# Single and Paired Side-Chain Changes in a Two-Helix Binder to an Actinomycete Immunity 8 Family Protein

The surface covered by the binder is built from strand residues and nearby loops of the target, an immunity 8 family protein from Actinomycetes. It is chemically mixed: an acidic stretch lies under the binder's first helix, while two aromatic residues and an arginine near the target's C-terminus lie under the second. Every structure and every binding effect described here was calculated; none was measured.

Target sequence: MRAVLRSAHSSDVDLDTYEPEDPTDDGVWVSLMVGPADGPGEESFDVLVCTPLWLRRVVTEQGPRVGRHHLIVEPLDLGVAVDFLRNQINSVEGPDWPTVGEKIARLGYWEFEDYRPRP

Starting binder, 64 residues: NNVSKKEMEEIYEAIKITKMALRKIAKKIEKAIEKTGSKISIAKLEDMSHSVYDVIYDLSQLEQ

The two are predicted to dock like this:
Amino acid sequence: MRAVLRSAHSSDVDLDTYEPEDPTDDGVWVSLMVGPADGPGEESFDVLVCTPLWLRRVVTEQGPRVGRHHLIVEPLDLGVAVDFLRNQINSVEGPDWPTVGEKIARLGYWEFEDYRPRP
Amino acid sequence: NNVSKKEMEEIYEAIKITKMALRKIAKKIEKAIEKTGSKISIAKLEDMSHSVYDVIYDLSQLEQ
């Protein structure tokens, strides 16, 4: 089973038109919709695409930060960032979707990462 | 044949659209958690979020 990036969007900006005021100091949450290449469905994996200056400012203002699910770029170009993520995701394979999903969770916050079905 | 490939594609598209609407609800709950200072309100909002993800998870099982 192979993963494919089906689409990307952001709840905060329009990925097609967004131009940062300062492309060296910005951070944007991107939702990646990923599914199996040969089957239906897609699940959400969220990545914070951000710059080193953005990280320095946030850490300076808010204190220590756990850096899971960050893609660090310079400058912030969301098209380039999504193309990089597509290449990473489209190379992921596994015996089943949960295994593939766990591998992609190394890149982005999987919507089911902390989810546990209730008994 | 009772169900065509096109009919199955329409069902999966409807599931996809429904999951996206549910994810929008989940995002609103997340933003509400970030705003609130009340531990009681946070616990309620987290329970609501879990219930939304129960539905998203169940819909995802239909696609396997």
């Amino acid at each position: 089973m192979r993963a494919v990036l089906r689409s990307a969007h952001s709840s905060d900006v329009d990925l097609d038109t967004y131009e940062p005021e300062d492309p060296t100091d910005d951070g944007v949450w991107v939702s990646l919709m990923v599914g199996p290449a040969d089957g239906p469905g897609e699940e959400s994996f969220d990545v914070l695409v951000c710059t080193p200056l953005w990280l320095r400012r946030v850490v300076t203002e808010q204190g220590p930060r756990v850096g899971r699910h960050h893609l660090i770029v310079e400058p912030l170009d969301l098209g380039v960032a999504v193309d990089f993520l597509r290449n990473q995701i489209n190379s992921v394979e596994g015996p089943d979707w949960p295994t593939v999903g766990e591998k992609i969770a190394r890149l982005g916050y999987w919507e089911f990462e902390d989810y546990r079905p209730r008994p | 044949n009772n169900v065509s490939k096109k009919e199955m594609e329409e069902i999966y598209e409807a599931i996809k659209i429904t999951k996206m609407a549910l994810r929008k609800i989940a995002k609103k709950i997340e933003k509400a958690i970030e705003k609130t200072g009340s531990k009681i309100s946070i616990a309620k909002l987290e329970d609501m979020s879990h219930s939304v993800y129960d539905v998203i998870y169940d819909l995802s099982q239909l696609e396997q």

In the starting model, Lys19 and Arg23 on helix 1 of the binder hydrogen-bonded to the backbone of target Glu42. Arg23 also formed a salt bridge with target Glu111, and Lys31 formed one with target Asp12. On helix 2, binder Asp47 and Asp54 were paired with target Arg118, while Tyr53, Ile56 and Tyr57 lay against target Phe112 and Tyr115. This design was the first reference. A variant replaced it only if its predicted binding was better.

## 1. R23V/D54N

Should R23V/D54N be adopted, the target was predicted to be held far more weakly, and the reference was kept. Arg23 had contacted target Met33 and Ser44, hydrogen-bonded to the backbone of Glu42 and paired with Glu111. Asp54 had paired with target Arg118 and hydrogen-bonded to Tyr115. The variant had no reliable predicted pose, so its new contacts could not be read. Both changes removed a charge that had faced its opposite, a likely cause, but their shares could not be separated.

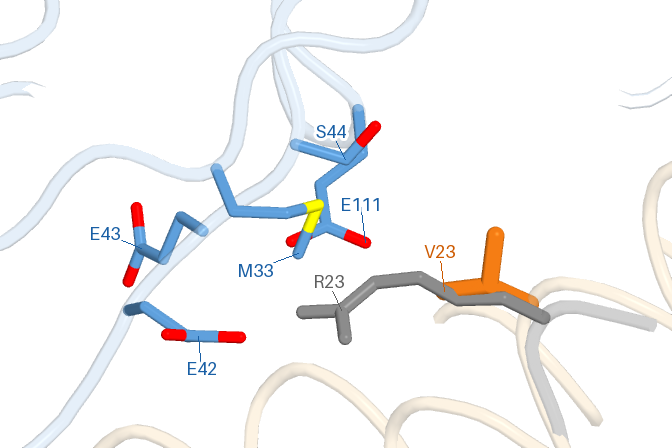
R23V, modelled on the earlier design's pose, near target Met33, Glu42, Glu43, Ser44 and Glu111; the old side chain is gray, the new one orange and the target's residues blue. These views use one predicted model apiece and draw its polar contacts as dashes; the text goes by what most predictions agree on, which may be fewer bonds.

## 2. D54P

My guess, following the computed ranking, is that D54P weakens binding; the reference stood. Asp54, on helix 2, had paired with target Arg118 and hydrogen-bonded to target Tyr115. Pro54 still touched Tyr115 but did neither of these things. Nearby, His50 and Ser51 also lost their hydrogen bonds to Arg118. The loss of a negative charge beside an arginine probably contributed.

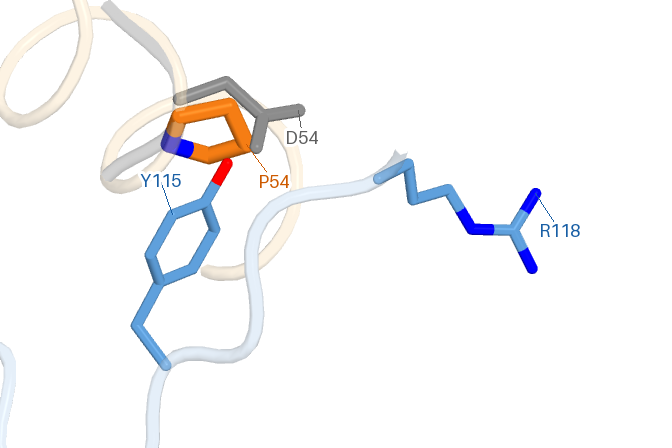
D54P with target Tyr115 and Arg118.

## 3. K19W/S51T

Owing to K19W/S51T, the complex was predicted to weaken greatly, and the reference was retained. Lys19 had hydrogen-bonded to the backbone of target Glu42 from helix 1, and Ser51 to target Arg118 from helix 2. No trustworthy pose was obtained for the variant. Tryptophan is bulky and uncharged, which may suit an acidic neighborhood poorly, but this pair did not show which change did the harm.

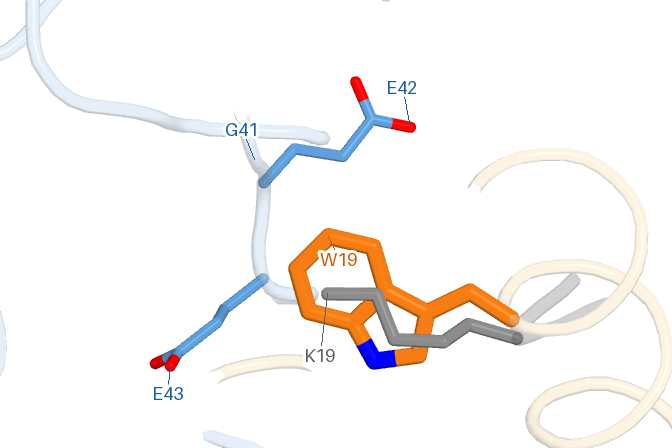
K19W with target Gly41, Glu42 and Glu43.

## 4. Y53D

With Y53D adopted, the target was predicted to be held much more weakly, so the reference did not change. Tyr53, in helix 2, had rested on target Tyr115. The variant's pose was too uncertain to show what Asp53 would touch. Because target Glu111 is close by, a second negative charge was probably unwelcome there.

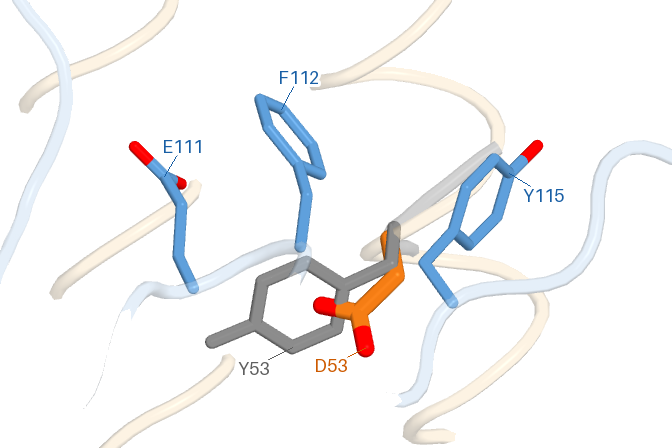
Y53D with target Glu111, Phe112 and Tyr115.

## 5. H50L/D54G

My guess, again from the computed ranking, is that H50L/D54G weakens binding; the reference was not replaced. His50 had hydrogen-bonded to target Arg118 and to the backbone of target Arg116. Leu50 kept only nonpolar contact, with Tyr115 and Arg118. Gly54 made little more than glancing contact with Tyr115, and the Asp54 salt bridge to Arg118 was gone. Fewer polar partners for the target's arginines may explain the drop, though the two changes came together.

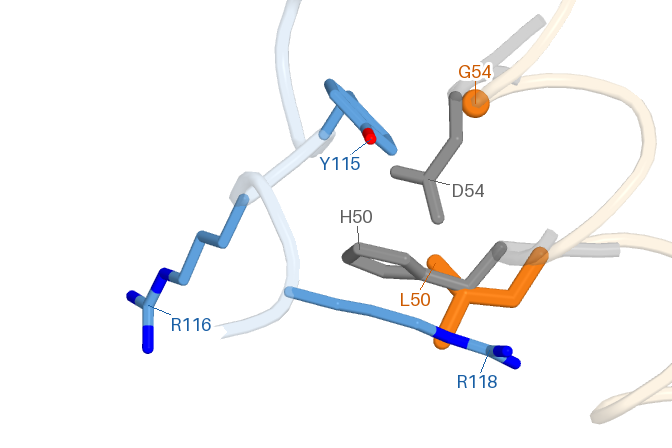
H50L/D54G with target Tyr115, Arg116 and Arg118.

## 6. Y53I

Under Y53I, the complex was predicted to stay about as strong as before, and the reference was kept. Where Tyr53 had touched target Tyr115, Ile53 touched both Phe112 and Tyr115. Elsewhere, binder Lys27 gave up its contact with target Ser11 and paired with Asp46. A nonpolar side chain likely sufficed beside these two aromatic residues.

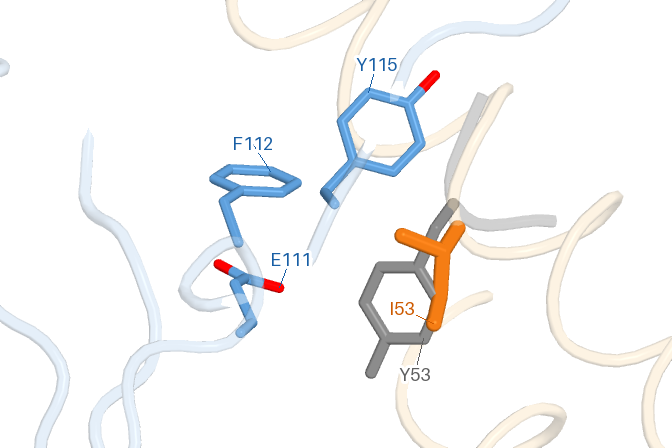
Y53I with target Glu111, Phe112 and Tyr115.

## 7. R23F

Should R23F be adopted, the target was expected to be held far more weakly; the reference remained in place. This variant changed position 23 alone. Arg23 had reached the backbone of target Glu42, paired with Glu111 and lain against Met33 and Ser44. Phe23 left the model without a dependable pose. Phenylalanine can meet a methionine, but it cannot pair with a glutamate, which is the probable weakness.

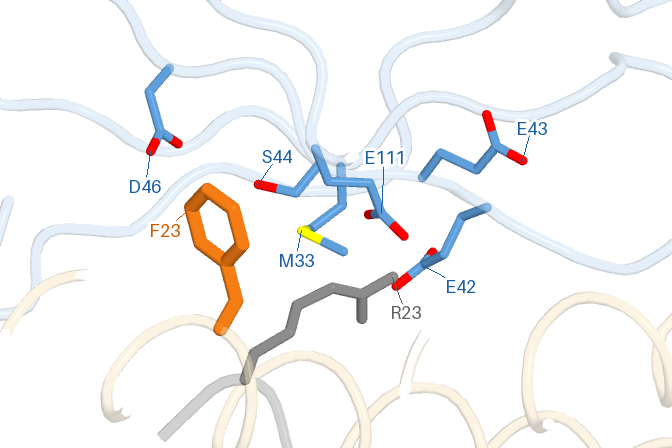
R23F with target Met33, Glu42, Glu43, Ser44, Asp46 and Glu111.

## 8. K27N/Y53K

My guess, in line with the prediction, is that K27N/Y53K leaves binding roughly unchanged, and the reference was carried on. Asn27 had only slight contact with target Ser11, which Lys27 had covered. Lys53 hydrogen-bonded to the backbone of target Glu111 and lay along Glu111, Phe112 and Tyr115, whereas Tyr53 had met Tyr115 alone. Ser51 lost its hydrogen bond to Arg118. The positive charge of Lys53 probably suited Glu111, perhaps offsetting losses elsewhere.

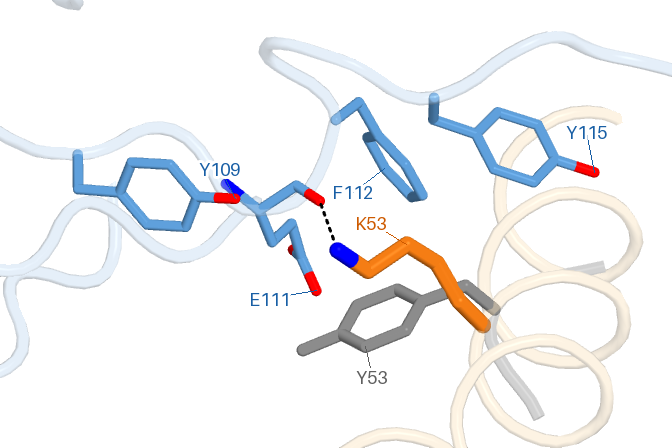
Y53K with target Tyr109, Glu111, Phe112 and Tyr115.

## 9. I56F/S60T

Owing to I56F/S60T, the complex was predicted to weaken sharply, and the reference was left as it was. Ile56 had sat against target Phe112, and Ser60 had been only marginally in contact with Glu43 and Phe112. The variant could not be placed with confidence. Both new side chains are larger than the old ones, so crowding is possible, but the blame cannot be assigned to either.

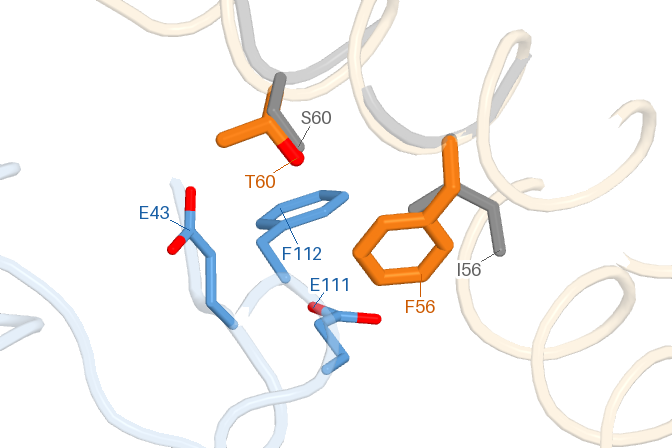
I56F/S60T, modelled on the earlier design's pose, with target Glu43, Glu111 and Phe112.

## 10. K16Y

With K16Y adopted, the target was predicted to be held more tightly, and this variant became the new reference. Tyr16, on helix 1, lay against target Glu42 just as Lys16 had. The differences appeared around it: binder Lys19 and Arg23 now formed salt bridges with Glu42, and Lys27 formed one with Asp46. These additional charge pairs plausibly account for some of the gain.

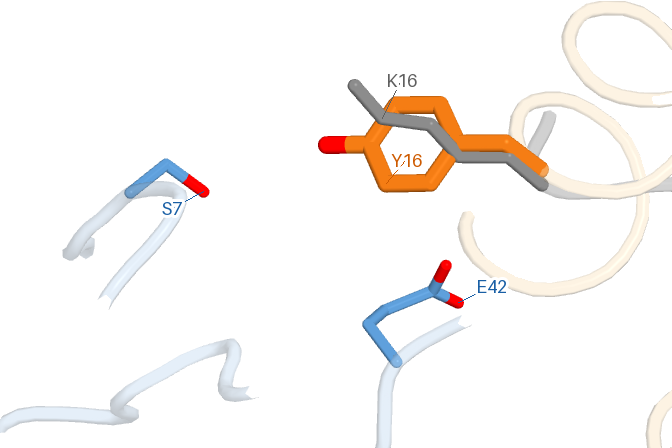
K16Y with target Ser7 and Glu42.

## 11. M20Y/E63S

My guess, based on the computed result, is that M20Y/E63S weakens binding considerably; the K16Y reference was kept. Met20 had rested on target Met33, but Tyr20 lay on His9 instead. Glu63 had touched Pro40 and Gly41 with its negative charge close to that of Glu42, and Ser63 touched only Pro40. Leaving nonpolar Met33 without its methionine partner may have been costly. Removing the like charge at position 63 did not rescue the pair.

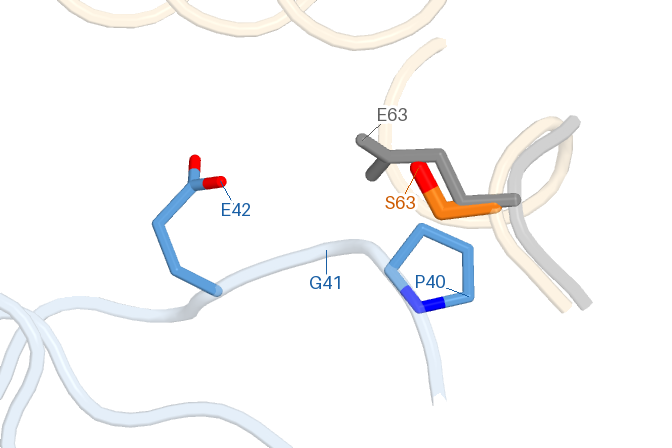
E63S with target Pro40, Gly41 and Glu42.

## 12. K19N

Owing to K19N, the complex was predicted to weaken severely, and the reference was unchanged. Position 19 was altered alone here. Lys19 had both hydrogen-bonded to the backbone of target Glu42 and formed a salt bridge with that residue. The variant yielded no dependable pose. Asparagine is polar but uncharged, so it could not replace the salt bridge, a likely part of the loss.

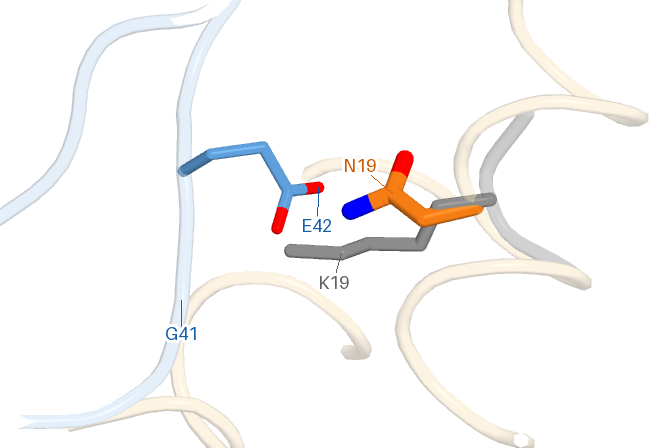
K19N, modelled on the earlier design's pose, with target Gly41 and Glu42.

## 13. E7T

Should E7T be adopted, the target was predicted to be held about equally tightly, and the reference carried forward. Residue 7, in helix 1, had no lasting contact with the target either as glutamate or as threonine. The flat result probably reflects that distance from the interface.

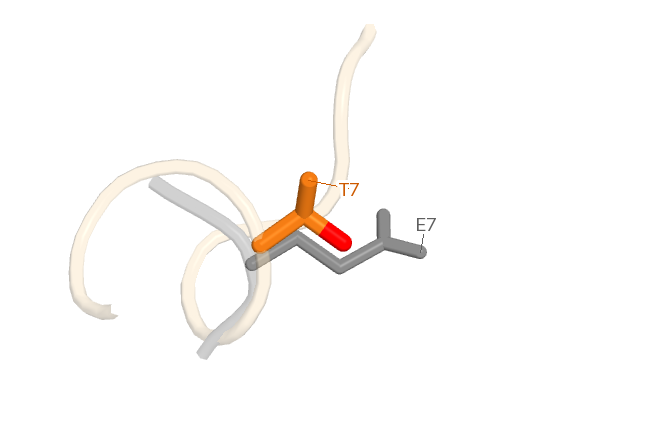
E7T, with no target residue close enough to be drawn.

## 14. S49H/H50Q

My guess, as the computation indicated, is that S49H/H50Q strengthens binding, and the variant became the new reference, with K16Y retained. Residue 49 made no lasting target contact before or after. Gln50 kept the hydrogen bond to the backbone of target Arg116 and the contact with Arg118, but lost His50's hydrogen bond to Arg118 and its contact with Tyr115. Tyr53 gained a hydrogen bond to Glu111, while Lys19 lost its hydrogen bond to the Glu42 backbone and Ile56 its contact with Phe112. These mixed contacts do not clearly explain the gain, nor show which change produced it.

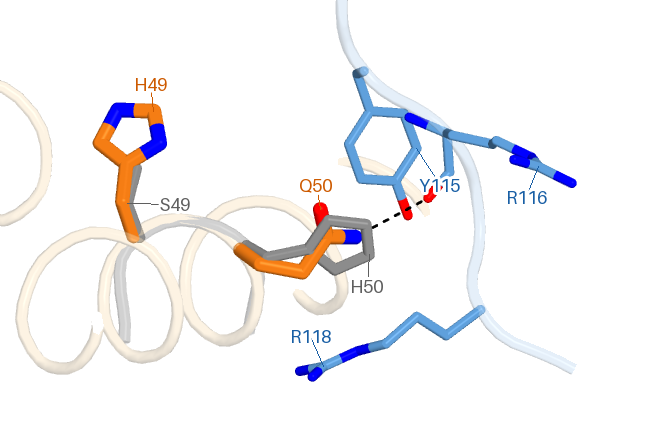
S49H/H50Q with target Tyr115, Arg116 and Arg118.

## 15. K19L/S60G

Owing to K19L/S60G, the complex was predicted to weaken greatly, and the reference held its place. Lys19 had formed a salt bridge with target Glu42, but Leu19 had no lasting contact. Ser60 had only grazed Phe112, and Gly60 did not reach the target. Tyr12 also lost its contact with Pro40, and Arg23 its salt bridge with Glu42, although Ile56 regained contact with Phe112. The missing positive charge at position 19 is the likelier cause, though S60G was not tested alone.

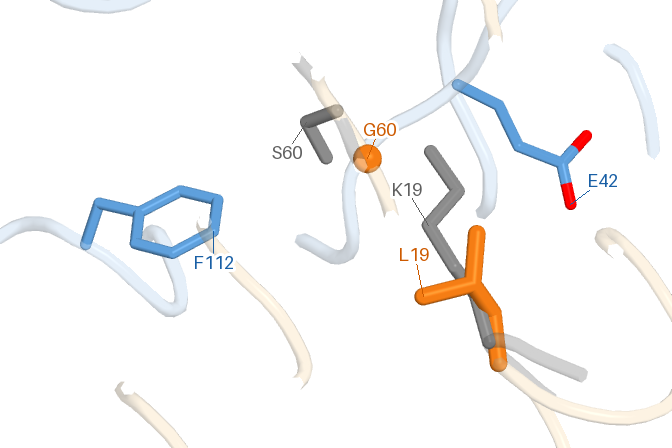
K19L/S60G with target Glu42 and Phe112.

## 16. Y57F

With Y57F adopted, the target was predicted to be held about as tightly as before, and the reference was not replaced. Phe57 touched target Phe112, Tyr115 and Pro117, exactly as Tyr57 had. The aromatic ring, rather than the hydroxyl, probably did the work here.

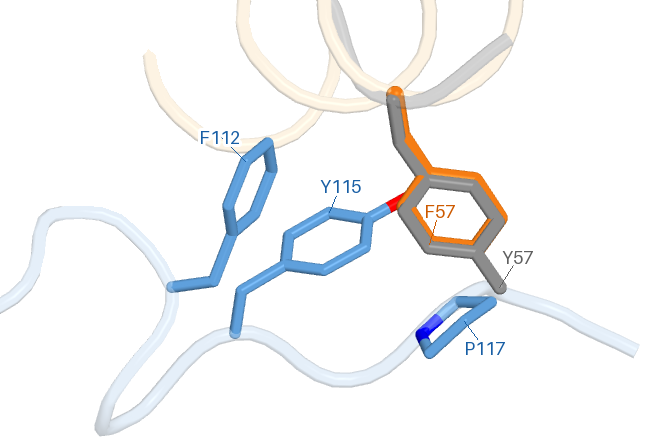
Y57F with target Phe112, Tyr115 and Pro117.

## The resulting design

The best design overall was the last reference, which combined K16Y, S49H and H50Q. It was predicted to bind far better than the starting design, and its modelled interface was confident.

Final binder sequence: NNVSKKEMEEIYEAIYITKMALRKIAKKIEKAIEKTGSKISIAKLEDMHQSVYDVIYDLSQLEQ

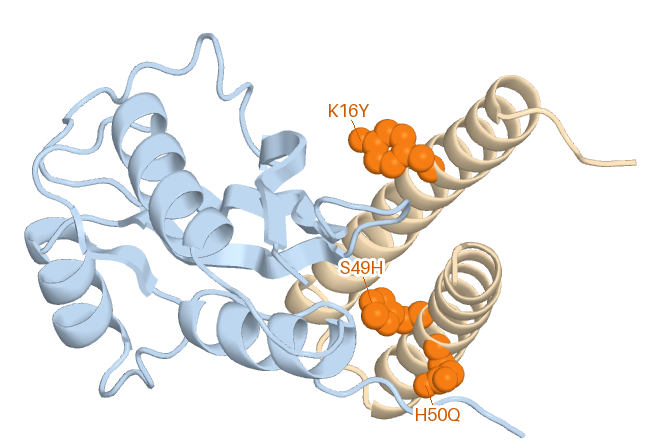
The whole final complex, with the target in pale blue, the binder in pale orange and the side chains that differ from the start shown as orange spheres.

## What this target wants from a binder

On helix 1, the predictions favored positive charge facing target Glu42 and Glu111. Arg23 and Lys19 were the clearest requirements: R23F and K19N each failed alone, and every other replacement tried at these positions also lost, though in company. Tyrosine was favored over lysine at position 16. Methionine at position 20 appeared to suit target Met33, but its replacement was tested only alongside E63S.

On helix 2, the predictions favored aspartate at position 54, opposite target Arg118. D54P was worse alone, and the asparagine and glycine variants lost as parts of pairs. Position 53 was more tolerant: tyrosine and isoleucine ranked alike, and lysine held up alongside K27N, but aspartate near Glu111 should be avoided. Position 57 needed an aromatic ring, with phenylalanine as good as tyrosine. Glutamine at position 50 is a reasonable choice, although its benefit was not separated from that of S49H. Enlarging Ile56 is a risk, seen only together with S60T.

The salt bridges from Lys31 to target Asp12 and from Asp47 to Arg118 were never tested by substitution, so their importance remains an assumption. Position 7 appeared free to vary, at least from glutamate to threonine.